The target is a plastocyanin-like domain-containing protein from Actinomycetes, or possibly one domain of it: MGELTSIGYNGQPLRPPFRPVSPPEPVLVDLTALFPREPHRTGRYHPHGLQMHKVVNGTLSCWGLCEQGDWWGLVTYDISYGPKRKAVTHWVPAWTLKRT

The starting binder is a nanobody: QVQLQESGGGLVQAGGSLRLSCAASGTIDSIWYMGWYRQAPGKERELVAGIDSRGTAYYADSVKSRFTISRDNAKNTVYLQMNSLKPEDTAVYYCAAYTERDPGKRYWGQGTQVTVSS

This is the structural model for those sequences.
């Protein structure tokens, strides 16, 4: 069904697009880069709101190339809201991640 | 500030077992992840096993099924049970802790030598 390999410009096979990270490792996820605030916003601070405009700790489980040839990381991190936390797992651009 | 103290290293014959301990002290309520790394001569330090604040354990493929990481929250101590040891497991083992309070801050122990003879 899905083909994970193809041929590059020079007739050479392209590298496999996914590299598992084993074990999943600690990483910083810059949510301010992922979810930038709109310019010129005037909203009031809410201490129990979604905690989105932060750099958060997460775990990285896989690197992957997107269809444009850019690297992404598969990460899991928590978003806090009020007294609760919920884990999010999704692919993010590699440049939003920092290794520690 | 977090301080980490490893113990339990030593010399063991292939096929044997060791249990490493890492006791954490200081401002430990913000630790969200603790892990064991190892470094063999001439190689880069590599993450071997980790455990997060939810209790989820993670393992490198090379040690999966042979090593078990666990945590005793009452003692603020993380353990690495190493079974079926092989000469290639020979390395200095380091405990590391990651805090929510200082994102990106990683605290290290001084390391404990594990030597597996054939």

Residues are numbered sequentially along each chain, not by an antibody scheme. The site includes a proline-rich stretch of the target from Ser22 to Pro26, strand residues around Asn57, and the charged Asp78 and Arg85. From the binder, Trp32 and Tyr33 in CDR1 and Tyr98 in CDR3 gather around target Pro26, while Tyr58 in CDR2 and the framework's Leu47, Ala60 and Asp61 line the rest of that stretch. Binder Arg54 and Glu100 form salt bridges with Asp78 and Arg85, respectively.

Every structure and binding effect described here is predicted by computation, not measured. Each round makes changes to the binder and compares the result with the baseline, the best design up to that point.

## Round 1: position 58

Tyr58Trp is computed to be unfavorable. The CDR2 tyrosine rests against target Pro24, whereas the tryptophan variant cannot be placed on the target reliably. The larger ring may be hard to accommodate beside the rigid prolines. The starting design remains the baseline.

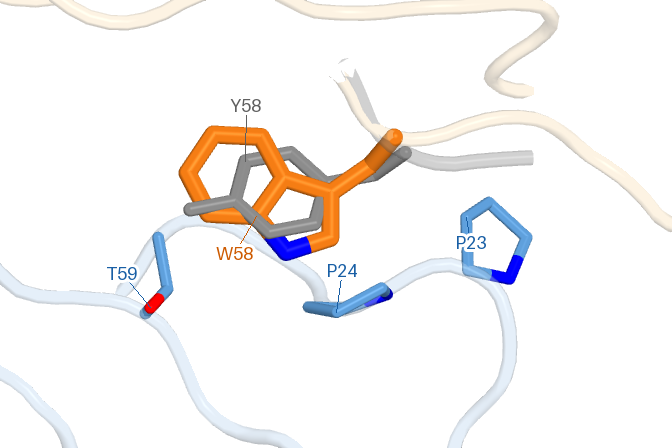
Tyr58Trp near target Pro23, Pro24 and Thr59, with the old side chain in gray, the new one in orange and the target's residues in blue. These views use one predicted model apiece and draw its polar contacts as dashes; the text counts only contacts that most of the models share.

## Round 2: positions 59 and 106

For Tyr59Trp/Arg106Asn, the predicted effect is negative. In the baseline, binder Tyr59 only grazes target Ser22 and Pro23, and Arg106 in CDR3 hydrogen-bonds to the backbone of target Thr100. The variant has no dependable binding geometry, and the two changes cannot be judged separately. Neither is kept.

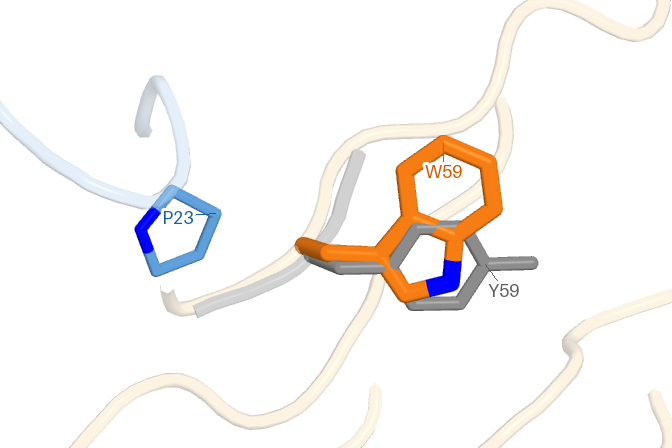
Tyr59Trp near target Pro23, with the variant laid onto the earlier design's pose.

## Round 3: positions 33 and 58

Tyr33His/Tyr58Ile is expected to reduce affinity. It replaces two rings that lie against the target, Tyr33 on Pro26 and Thr59, and Tyr58 on Pro24. The resulting complex is too uncertain to show whether one substitution or both are responsible, and the baseline stands.

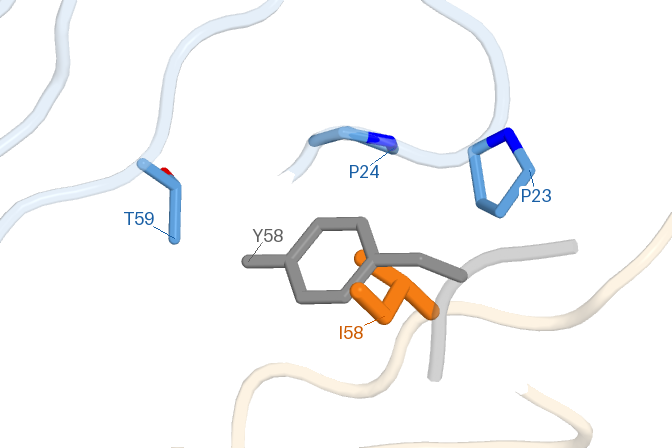
Tyr58Ile beside target Pro23, Pro24 and Thr59.

## Round 4: positions 33 and 104

With Tyr33Ser/Gly104Ser, predicted affinity is lower. Serine lacks the broad surface that Tyr33 offers target Pro26 and Thr59, and it adds a side chain where Gly104 in CDR3 skims target Leu28, Asn57 and Thr100. Either change could matter, but no trustworthy pose emerges to distinguish them. Both are dropped.

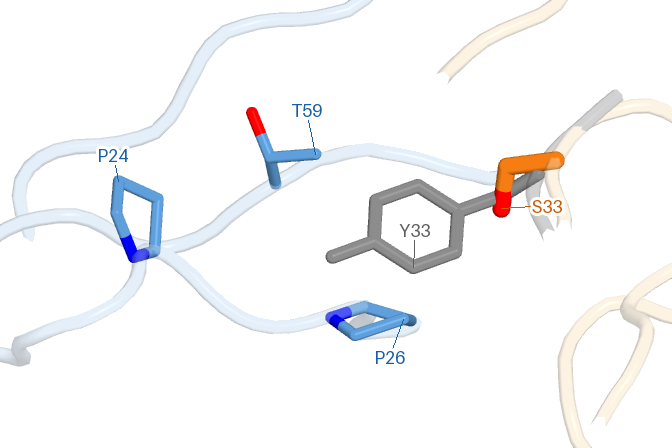
Tyr33Ser near target Pro24, Pro26 and Thr59, with the variant superimposed on the earlier design's pose.

## Round 5: position 103

Pro103Glu leaves predicted affinity about the same. The CDR3 proline makes only glancing contact with target Leu28, Val55 and Asn57, and glutamate merely brushes Leu28. A carboxylate has little to offer this largely nonpolar patch. Binder Arg106 also loses its hydrogen bond to the target's Thr100 backbone, with no evident net cost. The change is not adopted.

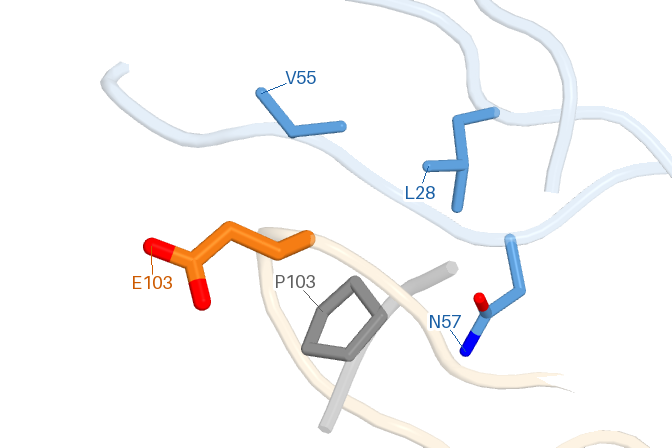
Pro103Glu beside target Leu28, Val55 and Asn57.

## Round 6: positions 59 and 103

Tyr59Val/Pro103Leu is computed to be favorable. Leu103 settles against target Leu28 and Val55, turning proline's marginal contact into hydrophobic packing. Binder Val59 stays as peripheral to target Ser22 and Pro23 as the tyrosine, although nearby Asp61 now also rests against Ser22. Leucine offers the more visible explanation, but the credit belongs to the pair. Both changes enter the baseline.

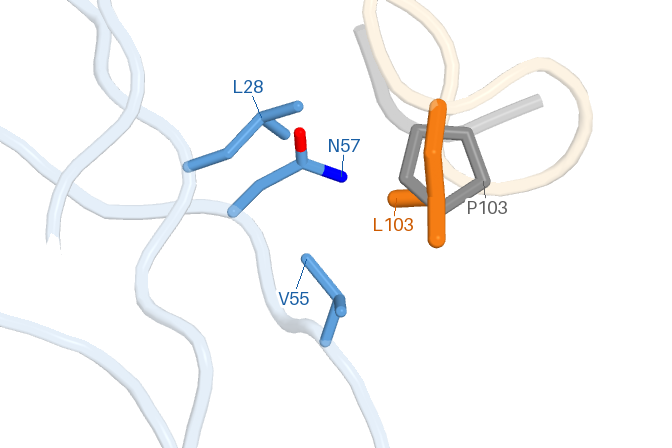
Pro103Leu beside target Leu28, Val55 and Asn57.

## Round 7: position 58

Tyr58Pro is expected to enhance affinity. In the current baseline, the tyrosine lies against target Pro24 and Thr59. Proline instead meets Pro23 and Pro24, while binder Ala60 gives up its contact with Pro23. A compact nonpolar ring plausibly fits these prolines better than a bulky aromatic one, consistent with the result for tryptophan, and it may also stiffen the binder's backbone. Pro58 is carried forward.

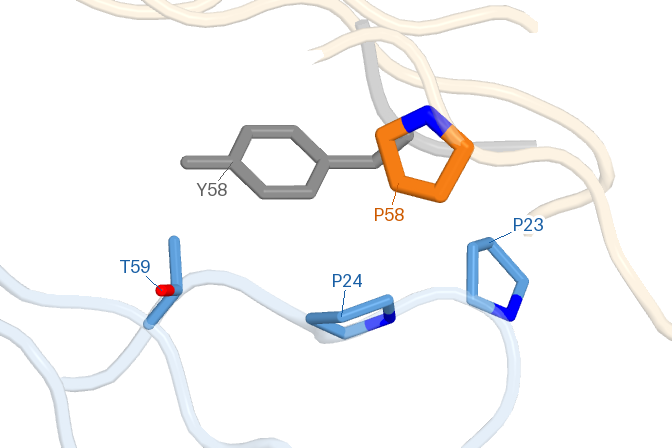
Tyr58Pro beside target Pro23, Pro24 and Thr59.

## Round 8: position 32

The predicted effect of Trp32Phe is negative. The CDR1 tryptophan spreads across target Pro26, Asn57, Gly58 and Thr59, but phenylalanine reaches only Asn57. Because glycine has no side chain, this strand offers exposed backbone for a broad, flat ring to cover. Aromatic character alone appears insufficient, and Trp32 stays.

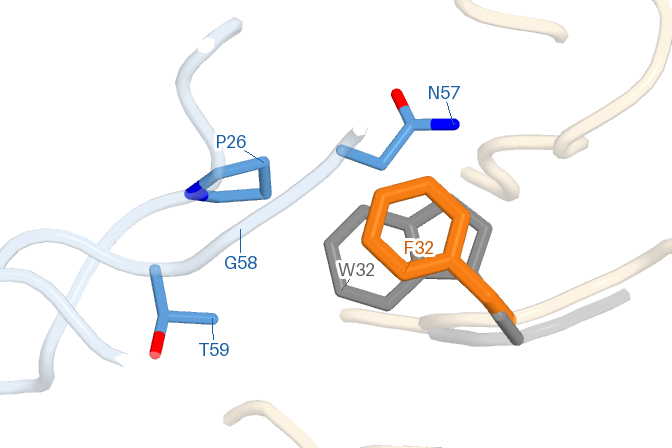
Trp32Phe beside target Pro26, Asn57, Gly58 and Thr59.

## Round 9: positions 98 and 106

Tyr98His/Arg106Lys is computed to be roughly neutral. Histidine takes over the tyrosine's contact with target Pro26. Lysine preserves arginine's hydrogen bond to the backbone of target Thr100 and also leans against that residue. The pair largely reproduces the existing interactions and does not displace the baseline.

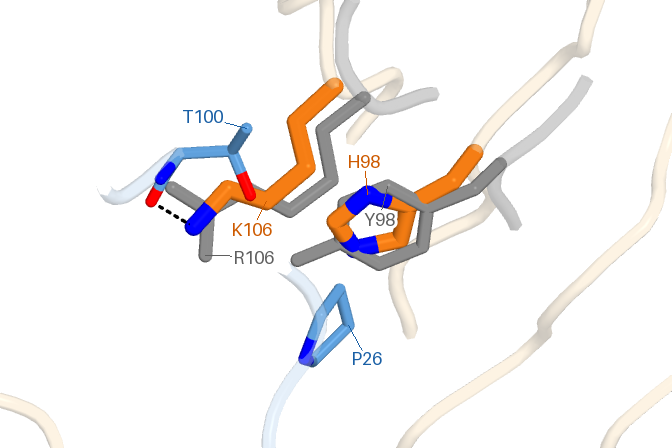
Tyr98His/Arg106Lys with target Pro26 and Thr100.

## Round 10: position 33

With Tyr33Phe, predicted affinity is essentially unchanged. Removing the hydroxyl eliminates a hydrogen bond that Tyr33 makes in this baseline to the backbone of target Pro24. Contact with target Thr59 also goes, but the ring remains on Pro26, and binder Tyr98 gains a hydrogen bond to target Thr100. The hydroxyl thus seems dispensable, though the new bond may offset its loss. Tyr33 is retained.

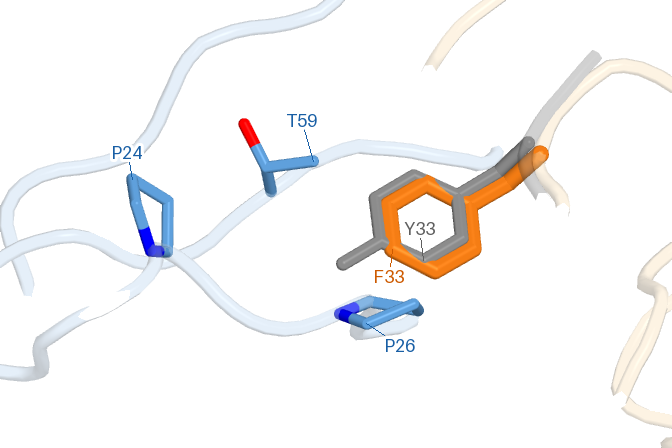
Tyr33Phe beside target Pro24, Pro26 and Thr59.

## Round 11: position 54

Arg54Tyr is computed to be strongly unfavorable. The CDR2 arginine pairs its positive charge with target Asp78, which a neutral tyrosine cannot do, and the variant no longer adopts a well-defined position on the target. The salt bridge is probably an important anchor. The baseline keeps Arg54.

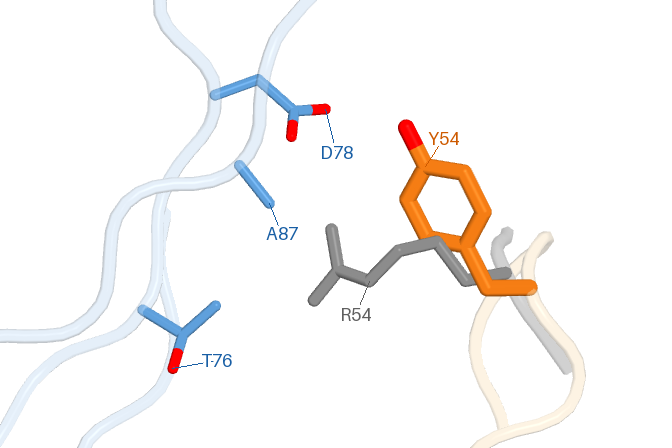
Arg54Tyr near target Thr76, Asp78 and Ala87, with the variant laid onto the earlier design's pose.

## Round 12: position 103

Leu103Met has no clear predicted effect. Leucine contacts target Leu28 and Val55, whereas the more flexible methionine lies along Val55, Val56 and Asn57. The patch seems to accept either hydrophobic side chain, exchanging one set of contacts for another of similar value. Leu103 remains.

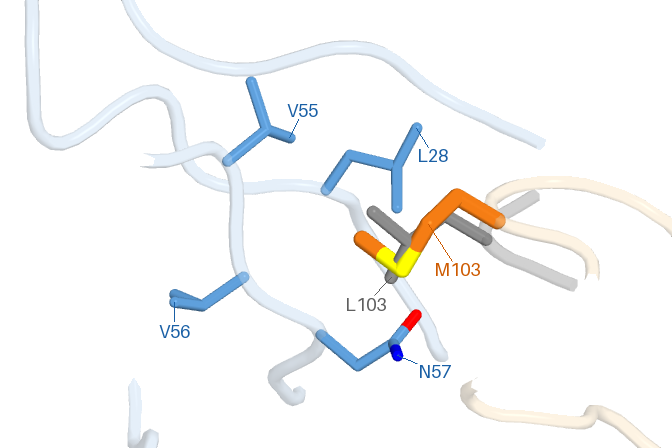
Leu103Met beside target Leu28, Val55, Val56 and Asn57.

## Round 13: positions 54 and 98

For Arg54Phe/Tyr98Leu, predicted affinity is lower. Phe54 lies against target Thr76, Tyr77 and Asp78 but forms no salt bridge, while Leu98 maintains contact with target Pro26. Elsewhere, binder Ala60 regains target Pro23, Arg106 adds a hydrogen bond to target Thr100, and Tyr33 loses its bond to the Pro24 backbone. Given round 11, the missing charge is the likelier cause, although leucine is not tested alone. The pair is set aside.

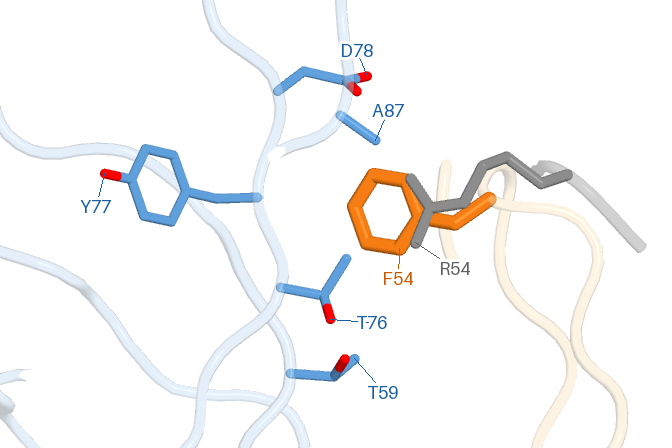
Arg54Phe among target Thr59, Thr76, Tyr77, Asp78 and Ala87.

## Round 14: positions 58 and 99

Pro58Tyr/Thr99Ser is expected to reduce affinity. The restored tyrosine contacts target Pro24 but not Pro23, which binder Ala60 picks up again. Ser99 in CDR3, like the threonine in this baseline, only lightly meets target Asn57, and Trp32 gains a hydrogen bond to that asparagine. The result agrees with the preference for proline in round 7, though serine may contribute. The baseline is unchanged.

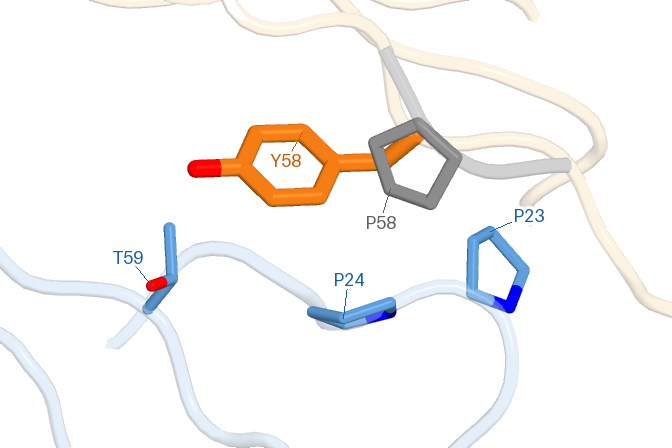
Pro58Tyr beside target Pro23, Pro24 and Thr59.

## Round 15: position 106

Arg106Ala is computed to make little difference. Alanine loses arginine's hydrogen bond to the backbone of target Thr100 and makes no persistent contact of its own. Binder Leu103 also slips off target Val55. As in round 5, the bond to the end of the target chain appears to be worth little, perhaps because water can readily replace it. With nothing gained, Arg106 stays.

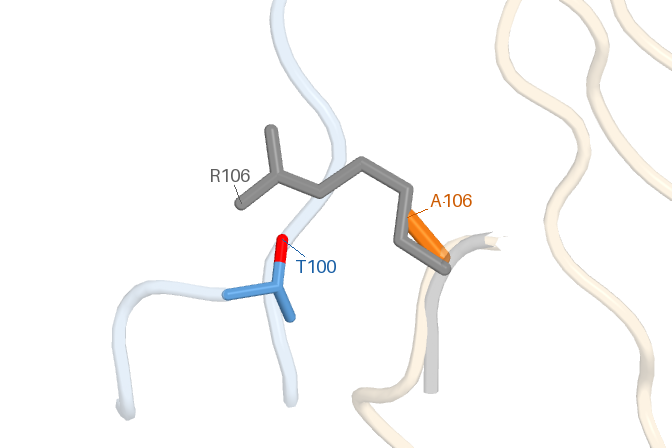
Arg106Ala near target Thr100.

## Round 16: position 104

The predicted effect of Gly104Glu is negative. Where glycine just skirts target Leu28, Asn57 and Thr100, glutamate presses against Leu28 and forms a salt bridge with target Lys98. Binder Trp32 also gains a hydrogen bond to Asn57. These added contacts do not explain the loss. The CDR3 loop may depend on glycine's conformational freedom, or a charge beside Leu28 may be costly to shield from water. Gly104 is kept.

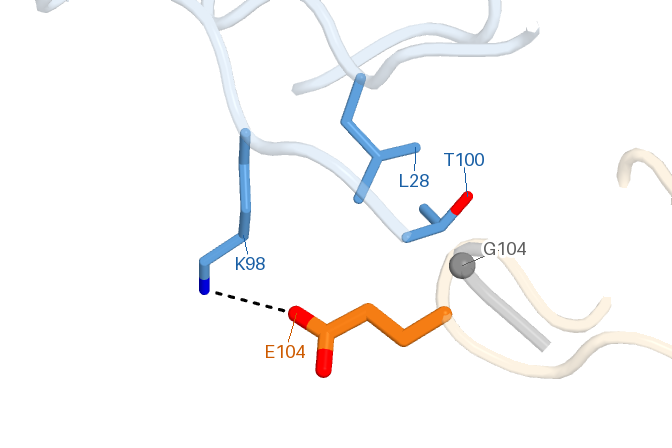
Gly104Glu beside target Leu28, Lys98 and Thr100.

## Round 17: position 98

Tyr98Ile is computed to be favorable. Isoleucine rests on target Pro26, as tyrosine does, so the contact differences lie in its neighbors. Binder Arg106 gains packing and a further hydrogen bond with target Thr100, while Tyr33 loses its bond to the target's Pro24 backbone and its contact with Thr59. The compact, branched side chain may let the surrounding residues fit better, but this exchange of contacts does not establish the cause. Ile98 joins the baseline.

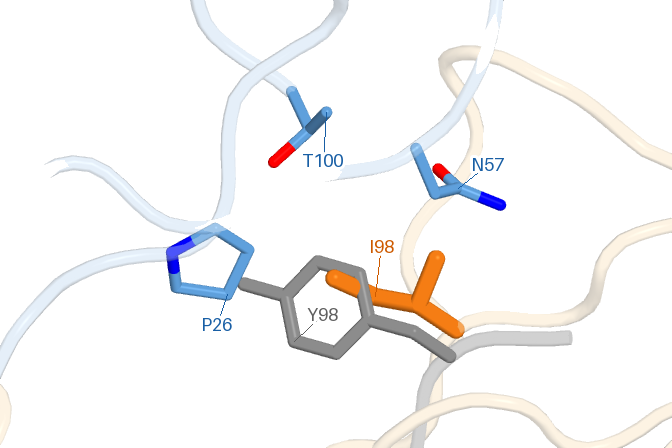
Tyr98Ile near target Pro26, Asn57 and Thr100.

## Round 18: position 98

With Ile98Trp, predicted affinity is lower. Tryptophan still contacts target Pro26, but the neighboring shifts largely reverse: binder Tyr33 recovers its interactions with target Pro24 and Thr59, and Arg106 no longer lies against target Thr100. Both large aromatics therefore fare worse than isoleucine, suggesting that extra bulk is unhelpful here. Ile98 remains.

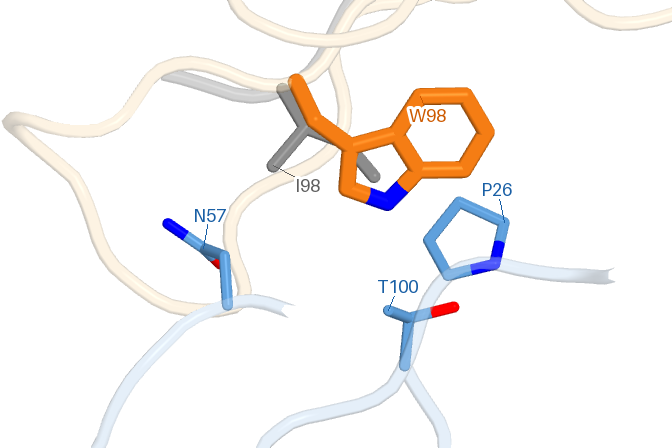
Ile98Trp near target Pro26, Asn57 and Thr100.

## Round 19: positions 32 and 104

Trp32Leu/Gly104Glu is expected to reduce affinity greatly. It removes the broad ring covering target Asn57, Gly58 and Thr59 and puts a charge where glycine passes close to target Leu28 and Thr100. No reliable arrangement of the complex results. A smaller residue at 32 and glutamate at 104 are each computed to be unfavorable in earlier rounds, so both may contribute. Neither is adopted.

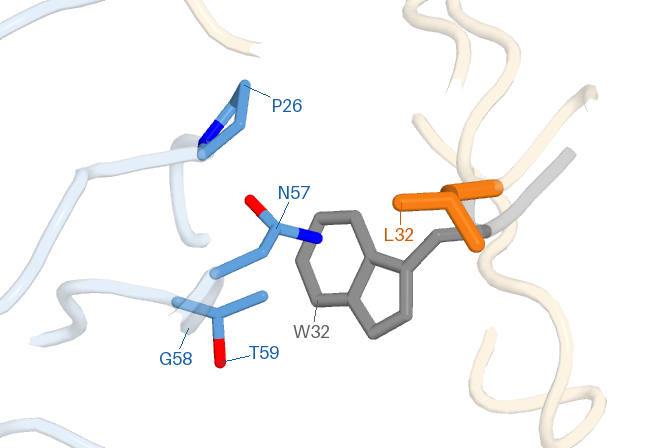
Trp32Leu beside target Pro26, Asn57, Gly58 and Thr59.

## The resulting design

The best design is the baseline from round 17, carrying Tyr58Pro/Tyr59Val/Tyr98Ile/Pro103Leu. Its predicted affinity is much higher than that of the starting nanobody, and its interface is modelled with moderate confidence.

Its sequence is: QVQLQESGGGLVQAGGSLRLSCAASGTIDSIWYMGWYRQAPGKERELVAGIDSRGTAPVADSVKSRFTISRDNAKNTVYLQMNSLKPEDTAVYYCAAITERDLGKRYWGQGTQVTVSS

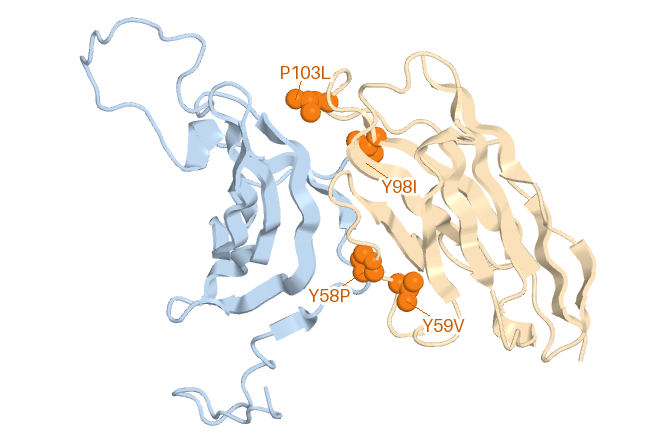
The whole final complex, with the target in pale blue, the binder in pale orange and the side chains that differ from the start as orange spheres.

## What the target wants from a binder

The predictions favor keeping two apparent anchors: the broad ring of Trp32 over target Asn57, Gly58 and Thr59, and the positive charge of Arg54 opposite target Asp78. Around them, they favor moderately sized nonpolar side chains, with proline at 58 against target Pro23 and Pro24 and isoleucine at 98 against Pro26. Leucine or methionine suits position 103 near target Val55, although the gain with leucine is seen only together with Val59. At 33, either tyrosine or phenylalanine can cover Pro26, while position 106 tolerates even alanine.

The modelled interface also includes binder Leu47 against target Pro23 and Glu25, hydrogen bonds from Asp61 to target Ser22 and from the Thr99 backbone to target Asn57, and the salt bridge between binder Glu100 and target Arg85. None of these is tested by a change in isolation.

The predictions argue against shrinking Trp32, exchanging Arg54 for a neutral aromatic, placing large rings at 58 or 98, and replacing Gly104 with glutamate, even though that glutamate finds a salt-bridge partner.